The target is the addiction module toxin RelE from Alphaproteobacteria.

Target sequence: MPEVVFGPAARVEIAEAAAWYEARRAGLGEAFVAEIDHIVGRMKSNSRQFPVLHRGIRRALLRHFPYGLFFLIHPDVIHVLACFHSSRDPRGWRERG

Starting binder sequence: MKRTQRRLTRQVDADDSLSDDVKAELKEIIKKLAEANENPTLASAKRVWRLVMKLLMKFIFGGEGGDPGDILFELLSLAEKLMDKVLSDDDDQ

Predicted structure:
Amino acid sequence: MPEVVFGPAARVEIAEAAAWYEARRAGLGEAFVAEIDHIVGRMKSNSRQFPVLHRGIRRALLRHFPYGLFFLIHPDVIHVLACFHSSRDPRGWRERG
Amino acid sequence: MKRTQRRLTRQVDADDSLSDDVKAELKEIIKKLAEANENPTLASAKRVWRLVMKLLMKFIFGGEGGDPGDILFELLSLAEKLMDKVLSDDDDQ
Repeated sequence: MPEVVFGPAARVEIAEAAAWYEARRAGLGEAFVAEIDHIVGRMKSNSRQFPVLHRGIRRALLRHFPYGLFFLIHPDVIHVLACFHSSRDPRGWRERG
Repeated sequence: MKRTQRRLTRQVDADDSLSDDVKAELKEIIKKLAEANENPTLASAKRVWRLVMKLLMKFIFGGEGGDPGDILFELLSLAEKLMDKVLSDDDDQ
């Protein structure tokens, strides 16, 4: 079973998203983190169920939150490099202003 | 970090497969990364990370302007190290 490691940026992104959701409604941040933990279990079981986007980077979409986990597979480690809001991809990217 | 900044800038300038727009975005990231490393704060580290991720997402989903490949992945690694440094700065002082 490969180890799943969250990079420092992914950890910040998850913490900030969870805090944002918790501020909207008590318990919502915990639900967000619980979905991430569920995806970690799926990664450990079969990381290849998540399709490659480009150059080995894969994306796992959360079911109830508009976020994706972006990760790379190494021999003994799955490296989660980012937790990114779905509307931030170029097709749905929106900047303020 | 200055030697790294100069080397990466030369690599960007030398890569004929990249559009002028992609080259400009890469150089801005390199500059902001160097600036953030001189005065590391969570805000500056997050700004650099967002720039790197924005360009990566453009490449992944849009494919425009050539493949910045190794340069972008090196910038990704450097931006992660900056984030790690800033987060590790919660050490006792």

All structures and binding changes here are computed predictions, not measurements.

## Variant 1: Two tyrosines

What do Phe59→Tyr and Phe73→Tyr do, given that binder Phe59 grazes target His54 and binder Phe73 rests on target Arg55 and Ile57?

The modelled interaction is essentially unchanged, so the starting design remains the baseline. Both tyrosines lie against target His54, and Tyr73 hydrogen-bonds to it. Contacts lost at binder Met53, Met57 and Phe61 may offset these gains.

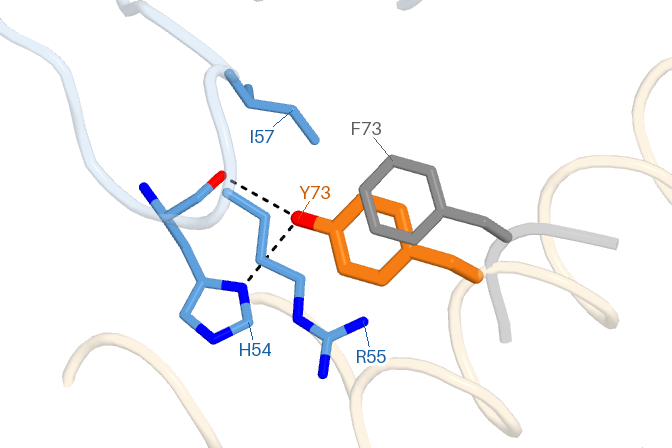
Phe73→Tyr, with the old side chain gray, the new one orange and target His54, Arg55 and Ile57 blue. Each close-up shows one of several predicted models, with close polar atoms joined by dashes; a bond that most other predictions lack is treated as absent in the text.

## Variant 2: Positions 61 and 87

Binder Phe61 touches target Arg59, Asp89, Pro90 and Arg91, while binder Leu87 covers target Pro8 and Val12. How do Phe61→Met and Leu87→Gln fare?

They are expected to reduce affinity and are dropped. Met61 shifts to target Trp93. Gln87 hydrogen-bonds to target Arg11 and the Pro8 backbone but leaves Val12, so its polar bonds may not repay the lost nonpolar packing.

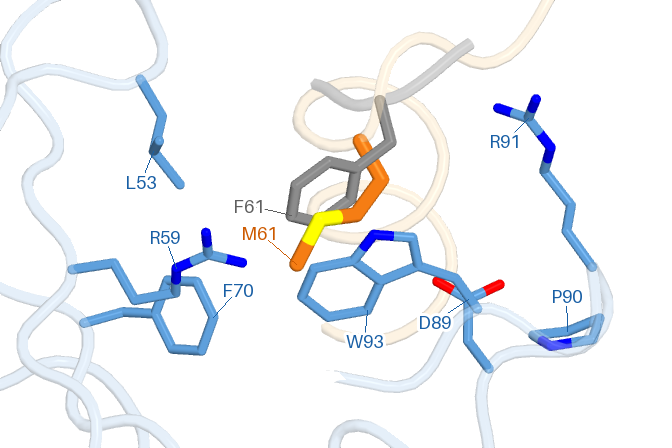
Phe61→Met, with target residues including Arg59, Pro90 and Trp93.

## Variant 3: Three charged residues

Binder Arg50 has no stable partner, binder Glu80 and Asp84 touch target Pro8, and Glu80 hydrogen-bonds to target His79. What follows from Arg50→Ile, Glu80→Gln and Asp84→Arg?

The modelled interaction gets much weaker, and the baseline stands. No reliable bound structure emerges, so any explanation is tentative, but the new Arg84 might repel nearby target Arg11.

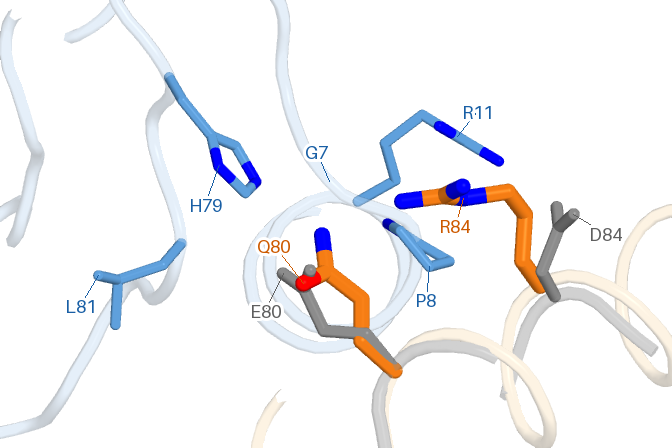
Glu80→Gln and Asp84→Arg overlaid on the baseline pose, near target Pro8, Arg11 and His79.

## Variant 4: Tryptophan and isoleucine

Binder Phe59 skims target His54, and binder Phe73 leans on target Arg55 and Ile57. What happens with Phe59→Trp and Phe73→Ile?

A large reduction in affinity is expected, and neither mutation is kept. The binder cannot be placed with confidence. A bulky tryptophan or a branched isoleucine could fit poorly, but their effects cannot be separated.

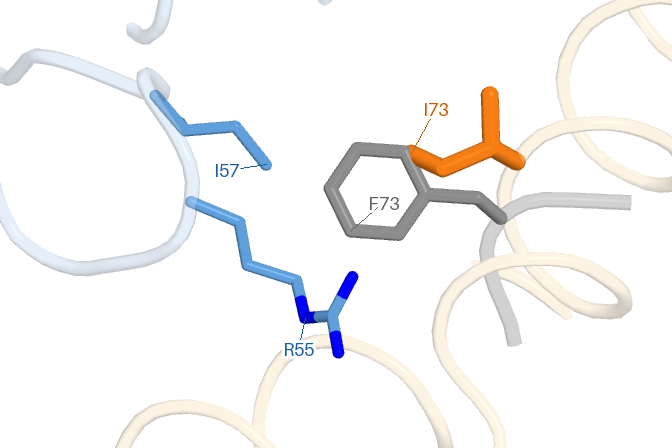
Phe73→Ile beside target Arg55 and Ile57.

## Variant 5: Position 59 alone

What does Phe59→Ile do in binder helix 3, where the ring only brushes target His54?

The modelled interaction gets stronger, making this the new baseline. Ile59 also scarcely reaches target His54. Elsewhere, binder Phe73 gains target Leu72, while contacts with target Pro90 and Arg91 disappear. The benefit may be indirect, with the smaller side chain letting the helices settle differently.

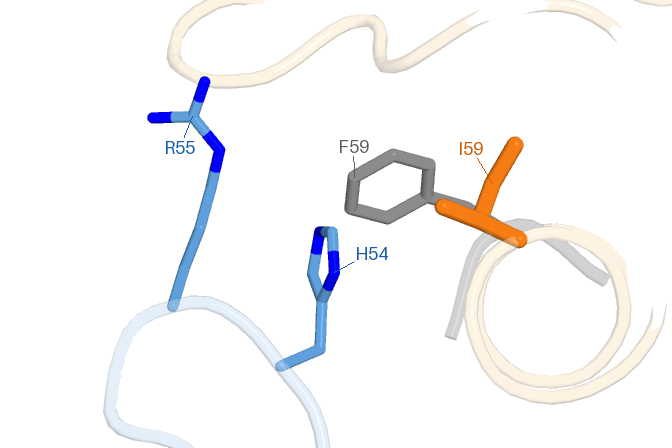
Phe59→Ile near target His54 and Arg55.

## Variant 6: Three leucines

Binder Phe61 now grazes target Leu53, Arg59 and Arg88. In the binder's loop, Asp67 hydrogen-bonds to target His54 and forms a salt bridge with target Arg55, which binder Gly69 brushes. How do Phe61→Leu, Asp67→Leu and Gly69→Leu compare?

They are expected to reduce affinity sharply and are discarded. No dependable pose is found. Leucine cannot make the salt bridge, and replacing glycine may also strain the loop.

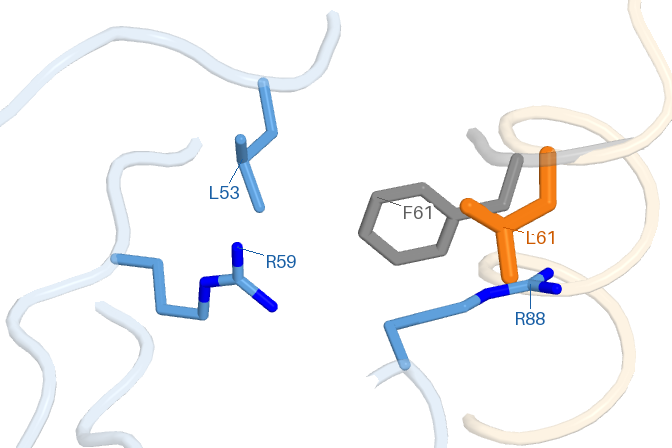
Phe61→Leu overlaid on the baseline pose, near target Leu53, Arg59 and Arg88.

## Variant 7: Shorter polar side chains

Neither binder Lys54 nor Glu64 holds a lasting target contact in this baseline. Do Lys54→Asn and Glu64→Asp matter?

The pair is expected to enhance affinity and joins the baseline. Asn54 lightly touches target Phe84 and Arg88, and Asp64 finds no partner. These contacts do not explain the gain.

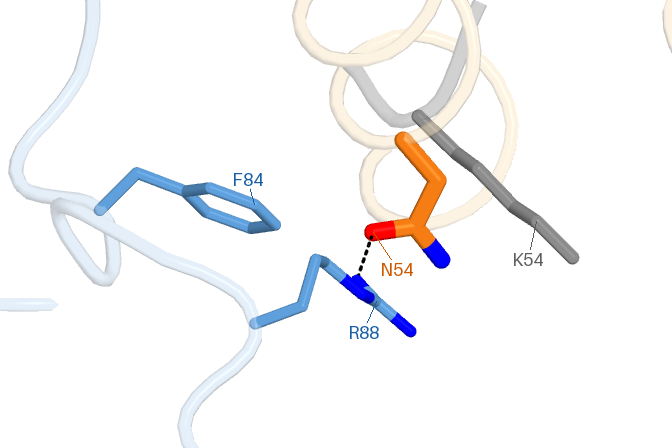
Lys54→Asn near target Phe84 and Arg88.

## Variant 8: Positions 55, 79 and 84

Binder Asp84 touches target Pro8, while binder Leu55 and Ala79 lack stable target contacts. What comes of Leu55→Phe, Ala79→Gly and Asp84→Glu?

The result is a stronger modelled interaction, and all three carry forward. Glu84 still meets target Pro8, and the other two remain unengaged, leaving the cause unclear. Glutamate's longer reach toward target Arg11 is one possibility.

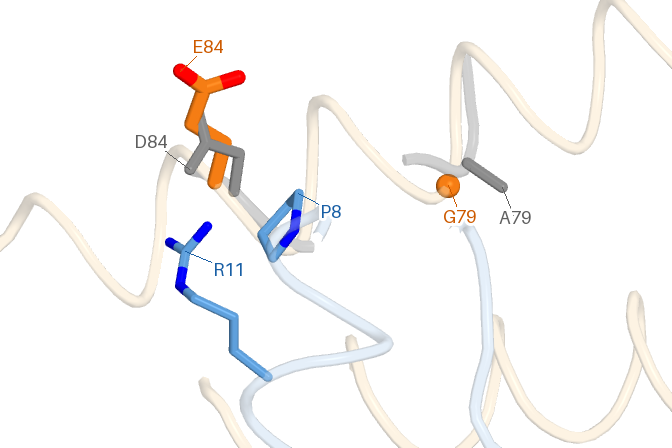
Asp84→Glu and Ala79→Gly, with target Pro8 and Arg11.

## Variant 9: Across three helices

Binder Phe61 now lies against target Pro90, whereas binder Gln11 and Asp90 make no consistent target contact. What is the effect of Gln11→Ala, Phe61→Asp and Asp90→Met?

Together they strengthen the modelled interaction, and this variant becomes the baseline. None of the new residues engages the target steadily, but binder Leu56 replaces binder Ile60 against target His54. The ring at binder position 61 seems dispensable here, though the source of the gain is uncertain.

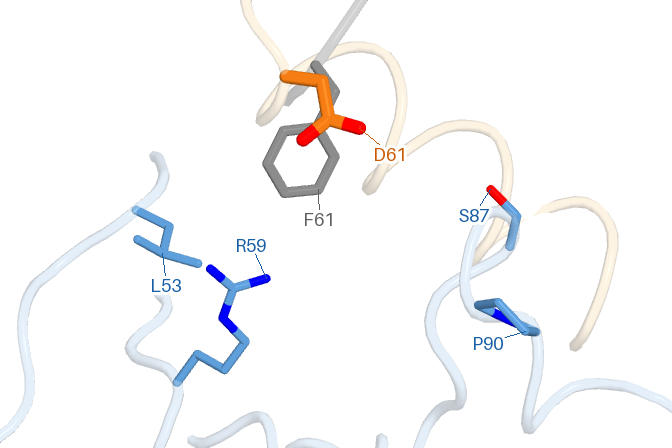
Phe61→Asp, with target Leu53, Arg59, Ser87 and Pro90.

## Variant 10: Along helix 3

Binder Lys46 touches target Val12 and forms a salt bridge with target Glu16. Binder Met53 nestles among target Phe70, Leu81, Ala82 and Phe84, the last also touched by binder Asn54. What do Lys46→Leu, Met53→Leu and Asn54→Val bring?

The modelled interaction gets far weaker, so the baseline holds. Val54 keeps its contact, but Leu53 misses target Phe70 and Leu81. Leu46 loses the salt bridge, which binder Arg50 takes over. Branched leucine may lack methionine's reach across this nonpolar patch.

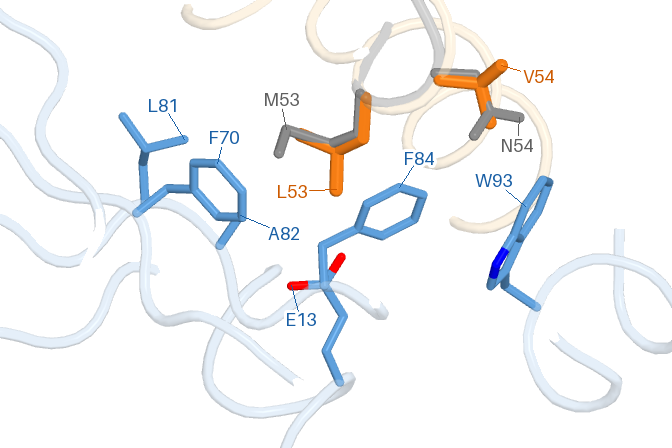
Met53→Leu and Asn54→Val, with target residues including Phe70, Leu81, Ala82 and Phe84.

## Variant 11: Positions 59 and 80

Binder Ile59 now rests on target His54, and binder Glu80 touches target Pro8 while hydrogen-bonding to target His79. Where do Ile59→Asn and Glu80→Asp lead?

They are expected to reduce affinity greatly and are set aside. Asn59 hardly reaches target His54. Asp80 keeps target Pro8 but loses the hydrogen bond, plausibly because it is one carbon shorter. Binder Trp49 also loses its hydrogen bond to target Glu13.

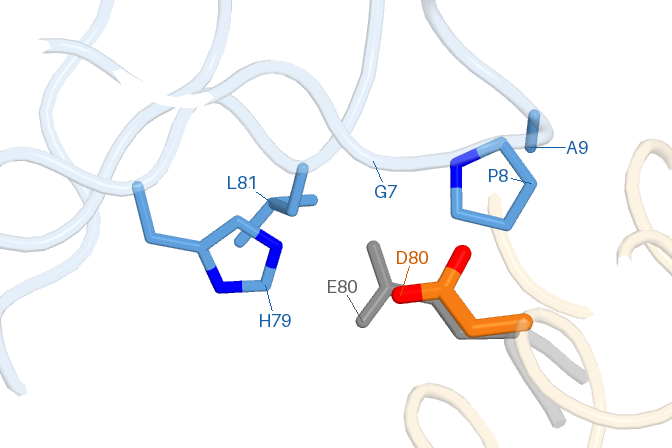
Glu80→Asp near target Pro8, Ala9 and His79.

## Variant 12: Positions 53 and 59

With binder Met53 spanning target Phe70, Leu81, Ala82 and Phe84, and binder Ile59 on target His54, how do Met53→Ile and Ile59→His perform?

A much weaker modelled interaction leaves the baseline in place. Ile53 retains only target Ala82 and Phe84, His59 has no stable contact, and binder Met83 leaves target Val12. This again suggests that reach matters at position 53, although no variant changes it alone.

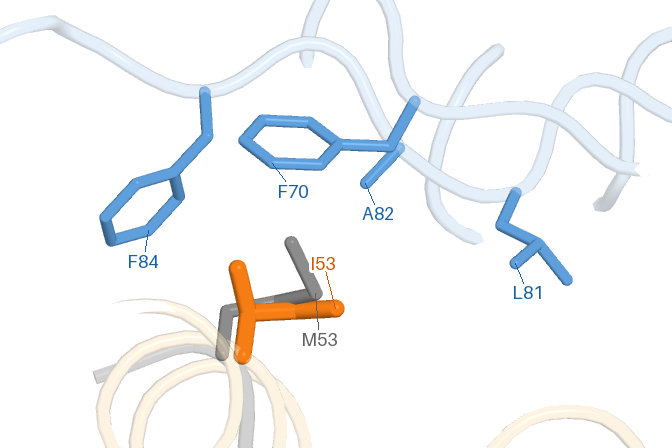
Met53→Ile, with target Phe70, Leu81, Ala82 and Phe84.

## Variant 13: Position 73 alone

Binder Phe73 sits against target Arg55, Ile57 and Leu72. What does Phe73→Met change?

Predicted affinity stays about level, and the baseline keeps phenylalanine. Met73 reaches the same target residues, suggesting that a flexible nonpolar chain can stand in for the ring.

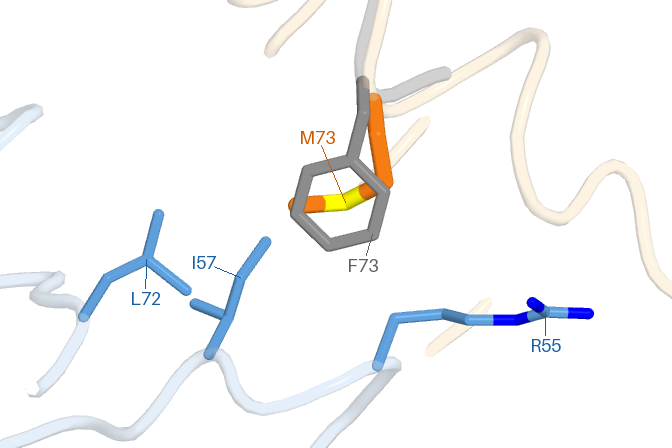
Phe73→Met beside target Arg55, Ile57 and Leu72.

## Variant 14: Smaller nonpolar side chains

Binder Leu56 contacts target His54 and Ile57, while binder Leu76 skims target Ile57 and Leu81. What results from Leu56→Ala and Leu76→Val?

The modelled interaction weakens substantially, and both are dropped. Ala56 loses its hold on the target, and Val76 only grazes target Leu81. Binder Trp49 and Lys46 also lose packing, so removing this bulk may loosen the wider interface.

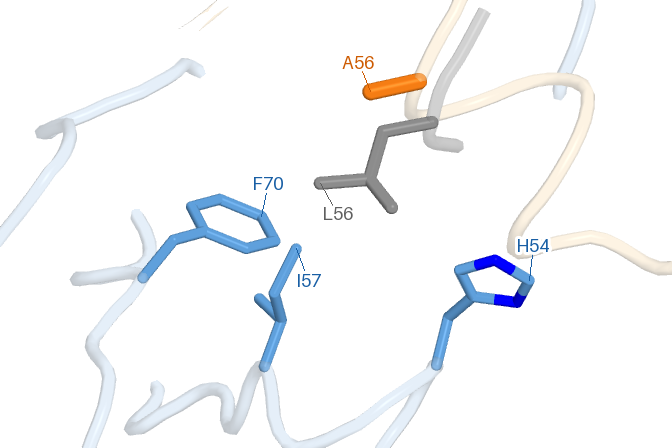
Leu56→Ala near target His54, Ile57 and Phe70.

## Variant 15: Positions 57, 69 and 84

Binder Met57 lies on target Phe70 and Phe84, and binder Gly69 brushes target Arg55. Binder Glu84 touches target Pro8 and now forms a salt bridge with target Arg11. What about Met57→Lys, Gly69→Ala and Glu84→Tyr?

This set is expected to reduce affinity and is not adopted. Lys57 trades target Phe70 for a hydrogen bond to the target's His85 backbone, Ala69 settles against target Arg55, and Tyr84 loses the salt bridge. That loss, or a charge placed beside aromatic rings, may outweigh the added contacts.

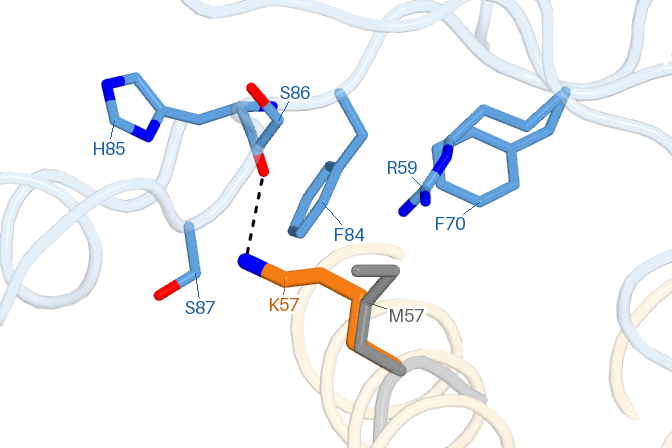
Met57→Lys, with target residues including Phe70, Phe84 and His85.

## Variant 16: Positions 54, 73 and 83

Binder Asn54 touches target Phe84; binder Phe73 meets target Arg55, Ile57 and Leu72; and binder Met83 covers target Pro8, Ala9 and Val12. How do Asn54→Phe, Phe73→Asp and Met83→Val turn out?

The modelled interaction gets weaker, and the baseline stays. Phe54 only skims target Phe84, and Val83 misses target Val12. Asp73 gives up target Ile57 and Leu72 for a salt bridge with target Arg55, while binder Asp67 and Glu84 lose their salt bridges. The new charge pair probably cannot cover these losses.

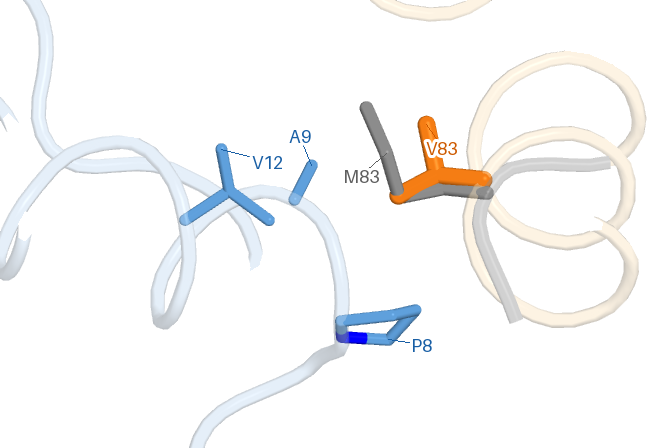
Met83→Val near target Pro8, Ala9 and Val12.

## What this target wants

The best design is variant 9, whose modelled interaction is much stronger than the starting binder's. It carries Gln11→Ala, Lys54→Asn, Leu55→Phe, Phe59→Ile, Phe61→Asp, Glu64→Asp, Ala79→Gly, Asp84→Glu and Asp90→Met.

Final binder sequence: MKRTQRRLTRAVDADDSLSDDVKAELKEIIKKLAEANENPTLASAKRVWRLVMNFLMKIIDGGDGGDPGDILFELLSLGEKLMEKVLSDMDDQ

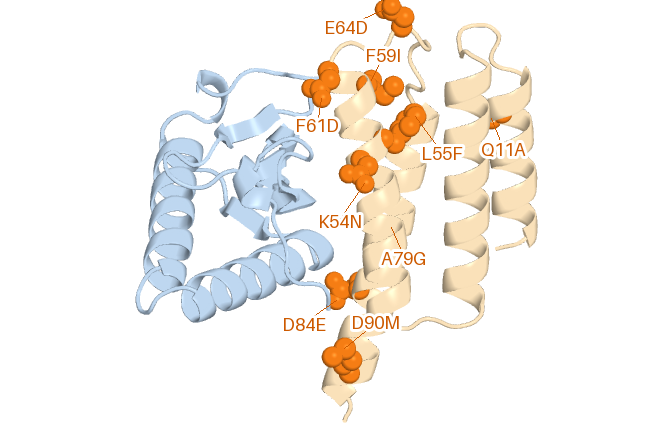
The final complex, with the target pale blue, the binder pale orange and side chains that differ from the start as orange spheres.

The predictions favor a nonpolar center on binder helices 3 and 4. Long, flexible Met53 and Met57 cover target Phe70 and Phe84, while Leu56 and either phenylalanine or methionine at 73 meet target Ile57. Binder Met83 and Leu87 cover target Pro8 and Val12. At binder position 59, isoleucine is preferred to phenylalanine.

Around this center, the favored design pairs binder Lys46 with target Glu16, binder Trp49 with target Glu13, and the binder's acidic Asp67, Glu80 and Glu84 with target Arg55, His79 and Arg11, respectively.

The predictions argue against shortening the central side chains, putting charges among them, or removing the surrounding acids, even in exchange for a new hydrogen bond. Most of these lessons come from combined mutations, so each position's share remains an inference.